Side-chain swaps in a nanobody against a Pelosinus fermentans glycosyl transferase

A phenylalanine on a target helix, ringed by nanobody side chains, is the most distinctive residue of this site on a family 2 glycosyl transferase from Pelosinus fermentans. All structures and binding outcomes here are computed, and none comes from measurement.

Target sequence: MRISVCMATYNGERYINVQLNSILKQIGIYDEVIILDDCSTDKTIECINFFNDKRIKIIKNEFNFGPIKAIEKALQYATGDIIILSDQDDEWKDNKVNTIVQVFERNNIDVIQHDAMIVDGKGNIIHESWAQIIKFGSGITKNFVKNTYVGCCMAFKKEVLVKVLPIPPGVQMHDQWIGIVAELHGFRVKFIQDNLINYVRHGSNASPMVRRSMSQALYGRIKFIRAVTTHYFCRVF

Starting nanobody, numbered sequentially rather than by an antibody scheme: QVQLVESGGGLVQAEGSLRLSCLVSGDIDRGSPMGWYRQAPGKQREFVARIFDGDNTGYADSVRGRFTISKDNSKKTLYLQMGSLQPEDTAVYYCRLVGSGSYWGQGTQVTVSS

The predicted pose of the binder on its target:
């Protein structure tokens, strides 16, 4: 099975080298890393180009459109059988790709989410298991009420991609959208206990752990329901 | 600040070998890759090789199998072992480091005579 790694980048010069190295040493010569650079103004692009690796494909936005639109655009270029989402600022453990491929090959599964270790910028462990903090698990109602899909821990077959794109403008979390819409279409989701990345917490992360107010949470849920309803009618189902 | 100083260039006969060194000084970001570029007279500077973490290497097609990049972290030194040298390898060779900054060395001349 051929792999497409999809990544959005923005002003990640301090992080991108470690992340890309951890990806490139695990994928094959026919695999691809699709990077959508969301108009970086630092050394991010220079760092990526220095790899001089033919598997890397860079697409540059003229403006910063934000992480959801950037990752959506990266996904539109994906040609692999397996899609792996990646942030610019983590570090993949050496067994990640092999573990993901084995799960897809040995099981009738369409979407995988794995666990992560939370570390600081110096590599010190903050939390040994992200899954234990937010209680990872599938379920449409569960993830609508309190999302546990985490993009940097997700991989899925290309057939899932066909059903989840485009991501509607009202969606605030692309990982929640992909996970729930995949379940709605009858795709098989598996949360595995394998801890496959170091999630590096450095204060500049795009996905902060910030509790929303009750009104913000309600408004976000209404927008999500509207997005699902529109998706269903536009997709003839 | 980061400084890069190349050495080991010189004149060598075709099919000969040469080893370039690049001494690194200053504080560098963890995981910053290092590499070599070269510039022949009248041509643009081109990629030769780069290295991550001692065992993740990449090479230009024109040098693959002939050149070997390596790094000695204890000596803070990057190496380029050049074998089977041809006149087309004649260039100024530059050491490079990219991370939060973009650094080049001053260059060292390699001349391969036929």
């Amino acid at each position: 099975m051929r792999i497409s790694v999809c990544m959005a980048t923005y002003n990640g010069e301090r992080y991108i080298n470690v992340q890309l190295n951890s990806i490139l040493k695990q994928i094959g010569i026919y695999d691809e890393v699709i990077i959508l650079d969301d108009c970086s103004t630092d050394k991010t692009i220079e760092c990526i180009n220095f790899f001089n690796d033919k598997r890397i494909k860079i697409i540059k936005n003229e403006f910063n459109f934000g992480p959801i639109k950037a990752i959506e655009k990266a996904l539109q270029y994906a040609t692999g059988d397996i899609i792996i989402l990646s942030d610019q600022d983590d570090e993949w453990k050496d067994n990640k790709v092999n573990t993901i491929v084995q799960v897809f090959e040995r099981n009738n599964i369409d979407v995988i989410q794995h666990d992560a270790m939370i570390v600081d910028g110096k590599g010190n462990i903050i939390h040994e298991s992200w899954a234990q903090i937010i209680k990872f698990g599938s379920g449409i109602t569960k993830n609508f009420v309190k999302n546990t899909y985490v993009g940097c821990c997700m991989a899925f077959k290309k057939e899932v991609l066909v059903k989840v794109l485009p991501i509607p403008p009202g969606v605030q979390m692309h990982d929640q959208w992909i996970g729930i819409v995949a379940e709605l279409h009858g795709f098989r989701v598996k949360f595995i206990q394998d801890n496959l990345i170091n999630y590096v917490r450095h204060g500049s992360n795009a996905s902060p752990m910030v509790r929303r107010s009750m009104s913000q949470a309600l408004y976000g849920r209404i927008k999500f329901i509207r997005a699902v309803t529109t998706h269903y009618f536009c997709r003839v189902f | 600040q980061v400084q890069l100083v190349e050495s080991g260039g010189g004149l060598v006969q075709a099919e000969g070998s040469l080893r370039l060194s690049c001494l690194v000084s200053g504080d560098i970001d963890r995981g910053s890759p290092m590499g070599w570029y070269r510039q022949a007279p009248g041509k643009q500077r081109e990629f030769v090789a780069r290295i991550f973490d001692g065992d993740n290497t990449g090479y230009a097609d024109s040098v693959r199998g002939r050149f070997t990049i390596s790094k000695d972290n204890s000596k803070k030194t990057l190496y380029l072992q050049m074998g089977s040298l041809q006149p087309e390898d004649t260039a100024v060779y530059y050491c490079r480091l990219v991370g939060s900054g973009s650094y080049w060395g001053q260059g060292t001349q390699v001349t391969v005579s036929s």

That phenylalanine, target F50, lies against binder P33, Y37, R50, R96 and V98. Around it, target N17 and N21 form hydrogen bonds with the binder, and target E46 and K54 form salt bridges.

The first round swaps S to P at position 100, in CDR3, giving a poorer predicted binder than the start. Serine only grazes target E13, R14 and K43, whereas proline rests against E13 and R14, and binder D29 gains a salt bridge to R14. Losses elsewhere may outweigh this: binder D61 loses its salt bridge to target K54, binder R96 its packing with target F50, and binder V98 its backbone hydrogen bond to target N17.

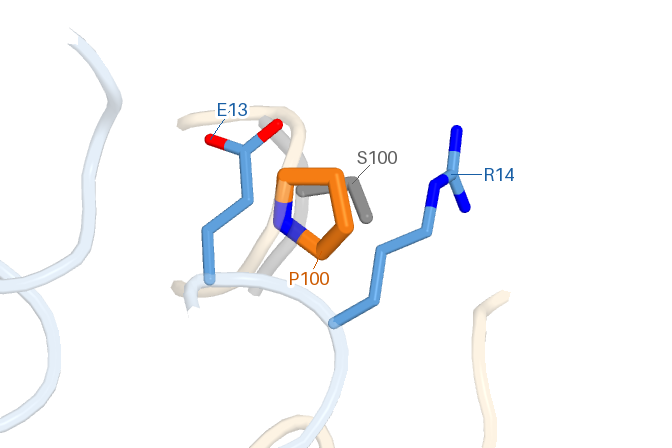
S to P at position 100, with the old side chain gray, the new one orange, and target E13 and R14 blue. Only one of the repeated predictions is pictured each time, with dashes for its possible hydrogen bonds; the text goes by what most predictions agree on, which may be fewer bonds.

Swapping R to W at position 96, in CDR3, is predicted to impair binding severely. Arginine pairs with target E46 and lies against target F50, while the variant cannot be placed reliably. Tryptophan cannot supply the charge, and its bulk may also fit badly.

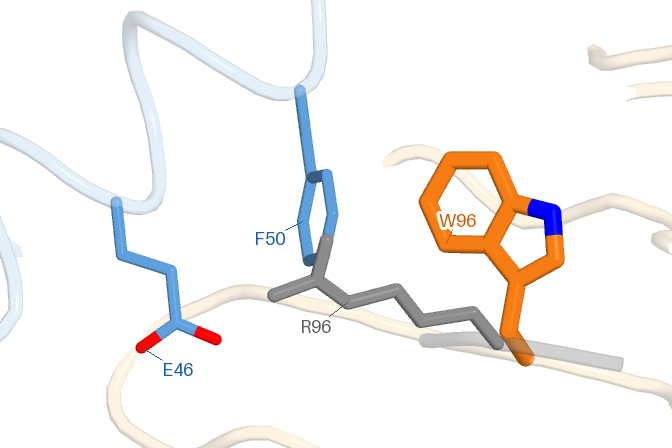
R to W at position 96, with target E46 and F50.

With M to Y at position 34, in CDR1, predicted binding is essentially unchanged. Either residue only brushes target F50. Binder S100 gains packing with target E13 while the bridge from binder D61 to target K54 is lost, and the swap is not kept.

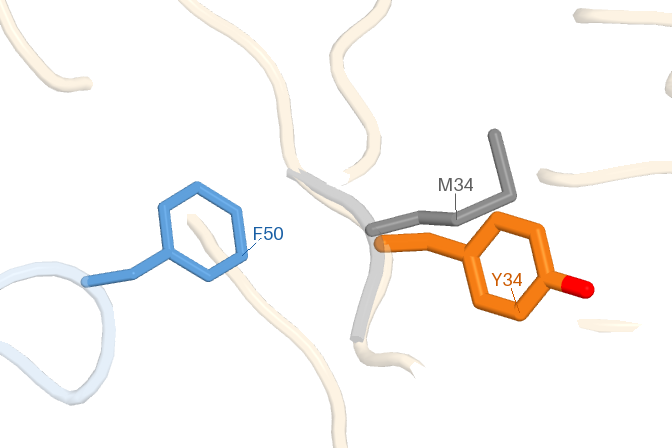
M to Y at position 34, with target F50.

The variant with S to Y at position 100 is far inferior by the score. Serine's light contact with target E13, R14 and K43 gives way to an uncertain complex, perhaps because there is no room for a large ring.

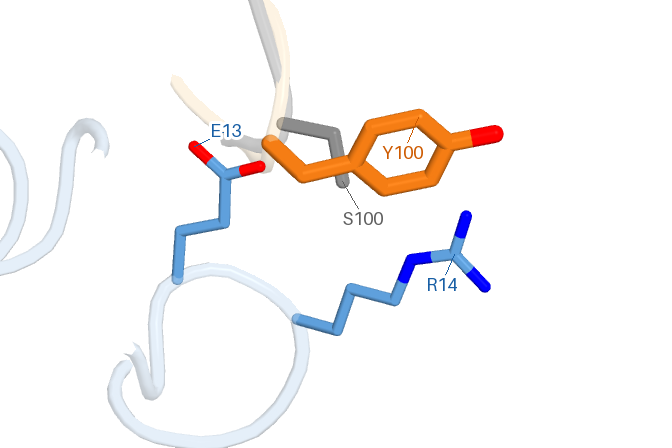
S to Y at position 100, with target E13 and R14.

S to G at position 100 makes a much poorer predicted binder, with no dependable placement. Crowding cannot explain this, and serine has little contact to lose. Added flexibility between binder G99 and G101 may unsettle the loop.

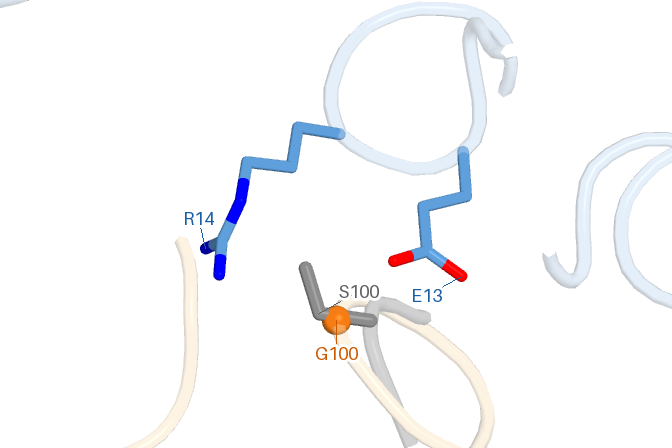
S to G at position 100, with target E13 and R14.

Changing S to K at position 102, in CDR3, is predicted to impair binding greatly. Serine hydrogen-bonds to target E46. Lysine could in principle pair with that acid, but no convincing complex emerges, possibly because it is too long or is repelled by target K43.

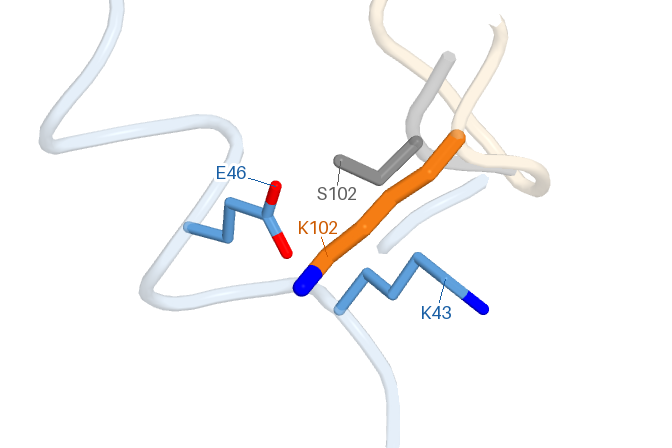
S to K at position 102, with target K43 and E46.

G to Y at position 99, in CDR3, is far inferior by the score. Glycine skims target E13, N17, K43 and C47, and the variant's position is unresolved, suggesting a gap too narrow for tyrosine.

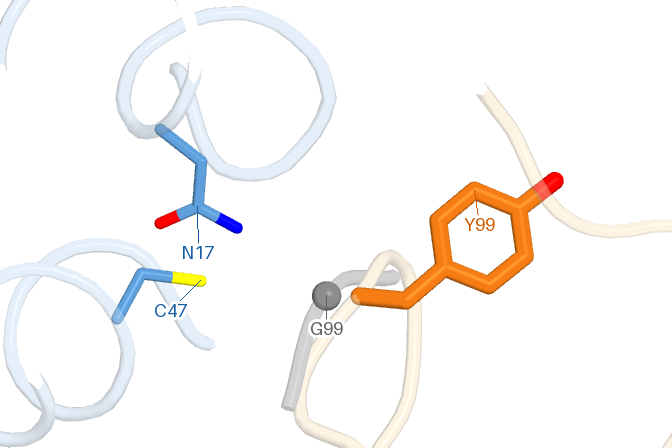
G to Y at position 99, with target N17 and C47.

G to A at position 99 leaves predicted binding about level. Alanine keeps the same faint contacts, although binder D61 loses its bridge to target K54. A methyl group appears to fit without benefit, and glycine stays.

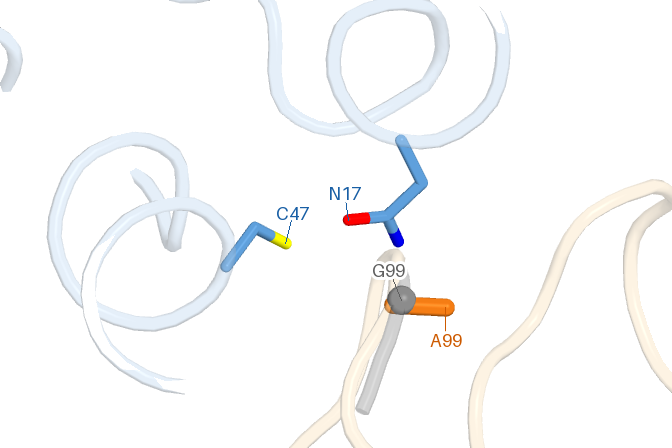
G to A at position 99, with target N17 and C47.

A swap of G to W at position 35, in CDR1, yields a much poorer predicted binder. Glycine just reaches target F50, and the variant has no trustworthy pose. Tryptophan probably takes space that the target's ring needs. The start remains the running best.

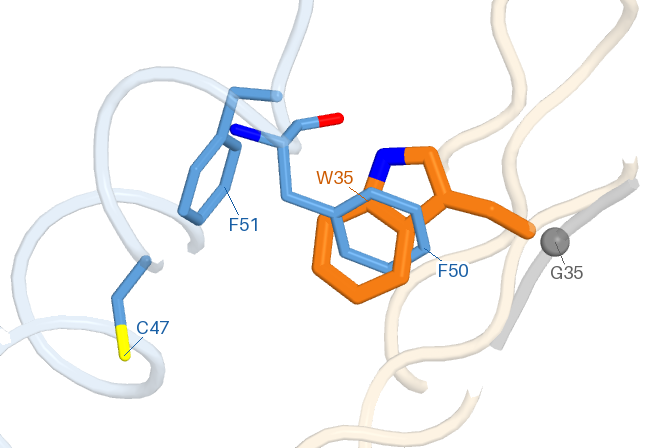
G to W at position 35, laid onto the earlier design's pose, with target C47, F50 and F51.

A swap of P to L at position 33, in CDR1, yields a much better predicted binder and becomes the running best. Proline contacts target N17 and F50, whereas leucine lies against target F50 and F51, an aromatic pair that plausibly suits its longer hydrophobic side chain. Binder G31 gains a backbone hydrogen bond to target N17 and binder F47 meets target F50, although binder F52 loses contact with target F51.

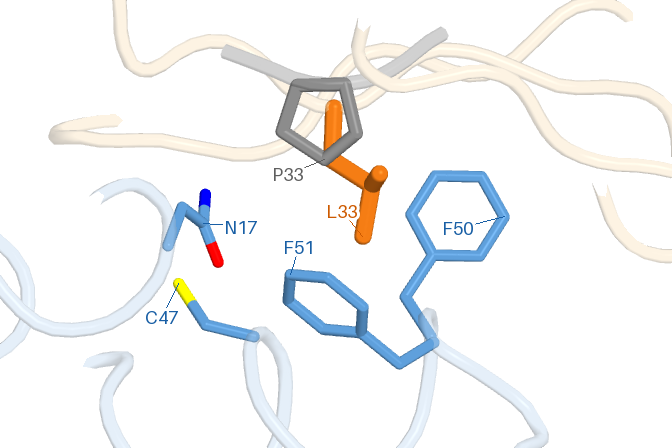
P to L at position 33, with target N17, C47, F50 and F51.

N to S at position 56, in CDR2, is predicted to improve binding and is carried forward. Both residues hydrogen-bond to target N21, so the contacts do not explain the gain.

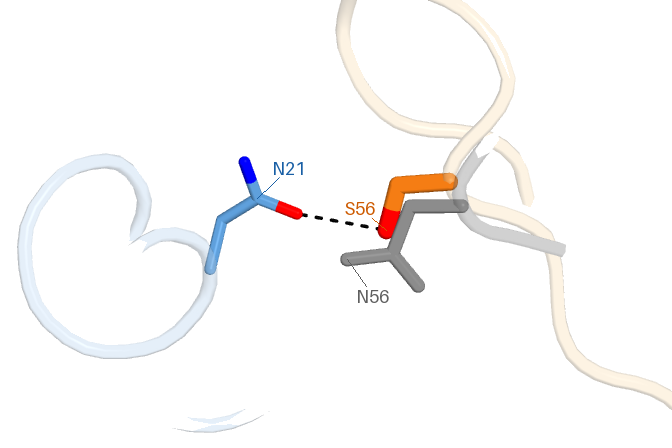
N to S at position 56, with target N21.

V to A at position 98, in CDR3, is on a par with the running best by the score and is not adopted. Alanine gives up valine's packing with target E46 and C47 but keeps the contact with target F50 and the backbone hydrogen bond to target N17, which may matter more.

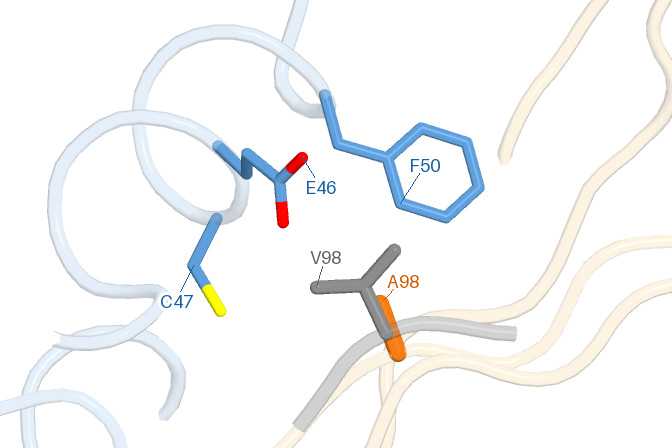
V to A at position 98, with target E46, C47 and F50.

The next round combines D to Y at position 53, G to D at position 54 and S to P at position 100, and is superior by the score, so all three join the running best. In CDR2, position 53 has no stable target contact before or after. Binder D54, unlike the glycine, hydrogen-bonds to target N21 and forms a salt bridge with target K25, while binder S56 loses its bond to N21. Proline again turns a glancing contact into packing with target E13 and R14. The new charge pair is a plausible contributor, but no swap can be credited separately, and proline alone was unfavorable in the starting design.

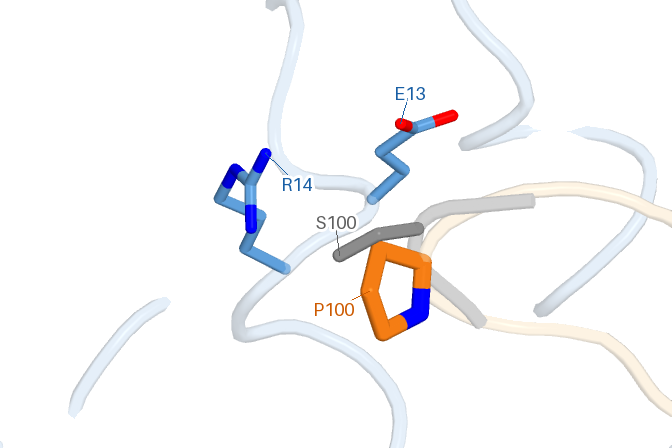
S to P at position 100, with target E13 and R14.

Together, R to L at position 50, P to E at position 100 and S to K at position 102 are far inferior by the score and are dropped. In the running best, binder R50 in CDR2 lies against target F50 and F51 and hydrogen-bonds to the F51 backbone, binder P100 meets target E13 and R14, and binder S102 rests on target K43. The variant cannot be positioned with confidence. The lysine was harmful alone earlier, but each swap's share here is unknown.

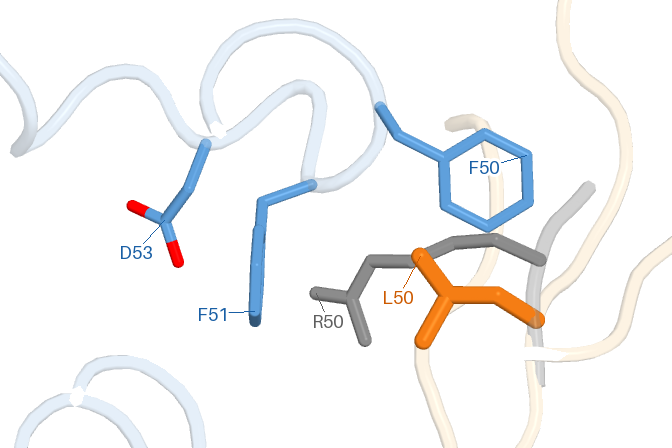
R to L at position 50, with target F50, F51 and D53.

G to S at position 31, in CDR1, makes no appreciable difference to predicted binding and is not retained. The hydrogen bond to target N17 persists, as expected for a contact made by the backbone.

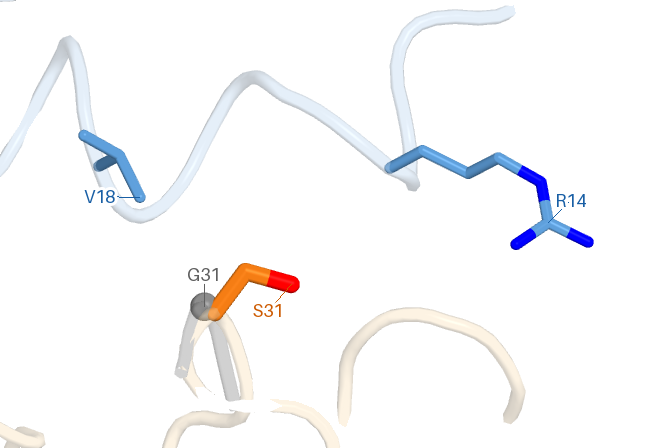
G to S at position 31, with target R14 and V18.

The best design overall carries L33, Y53, D54, S56 and P100 and is a far better predicted binder than the start. Its confidently modelled interface also includes a salt bridge from binder R30 to target E91.

Final sequence: QVQLVESGGGLVQAEGSLRLSCLVSGDIDRGSLMGWYRQAPGKQREFVARIFYDDSTGYADSVRGRFTISKDNSKKTLYLQMGSLQPEDTAVYYCRLVGPGSYWGQGTQVTVSS

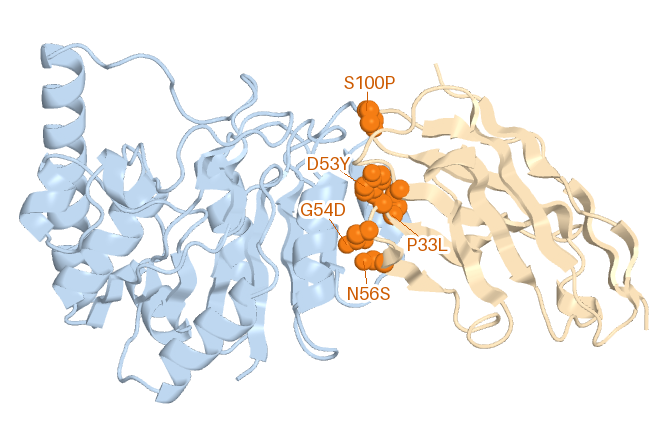
The final complex, with the target pale blue, the binder pale orange and side chains that differ from the start as orange spheres.

The predictions favor a binder that encloses target F50 and F51, using leucine at position 33 alongside Y37, F47, R50 and R96, with valine or alanine at 98. Around this core, they favor backbone hydrogen bonds from binder positions 31 and 98 to target N17, and complementary charges: binder R96 with target E46, binder D61 with target K54 and, though tested only in combination, binder D54 with target K25. Serine is preferred to asparagine at binder position 56, while proline at 100 is supported only alongside other swaps. They disfavor large aromatics at binder positions 35, 96, 99 and 100, glycine at 100 and lysine at 102.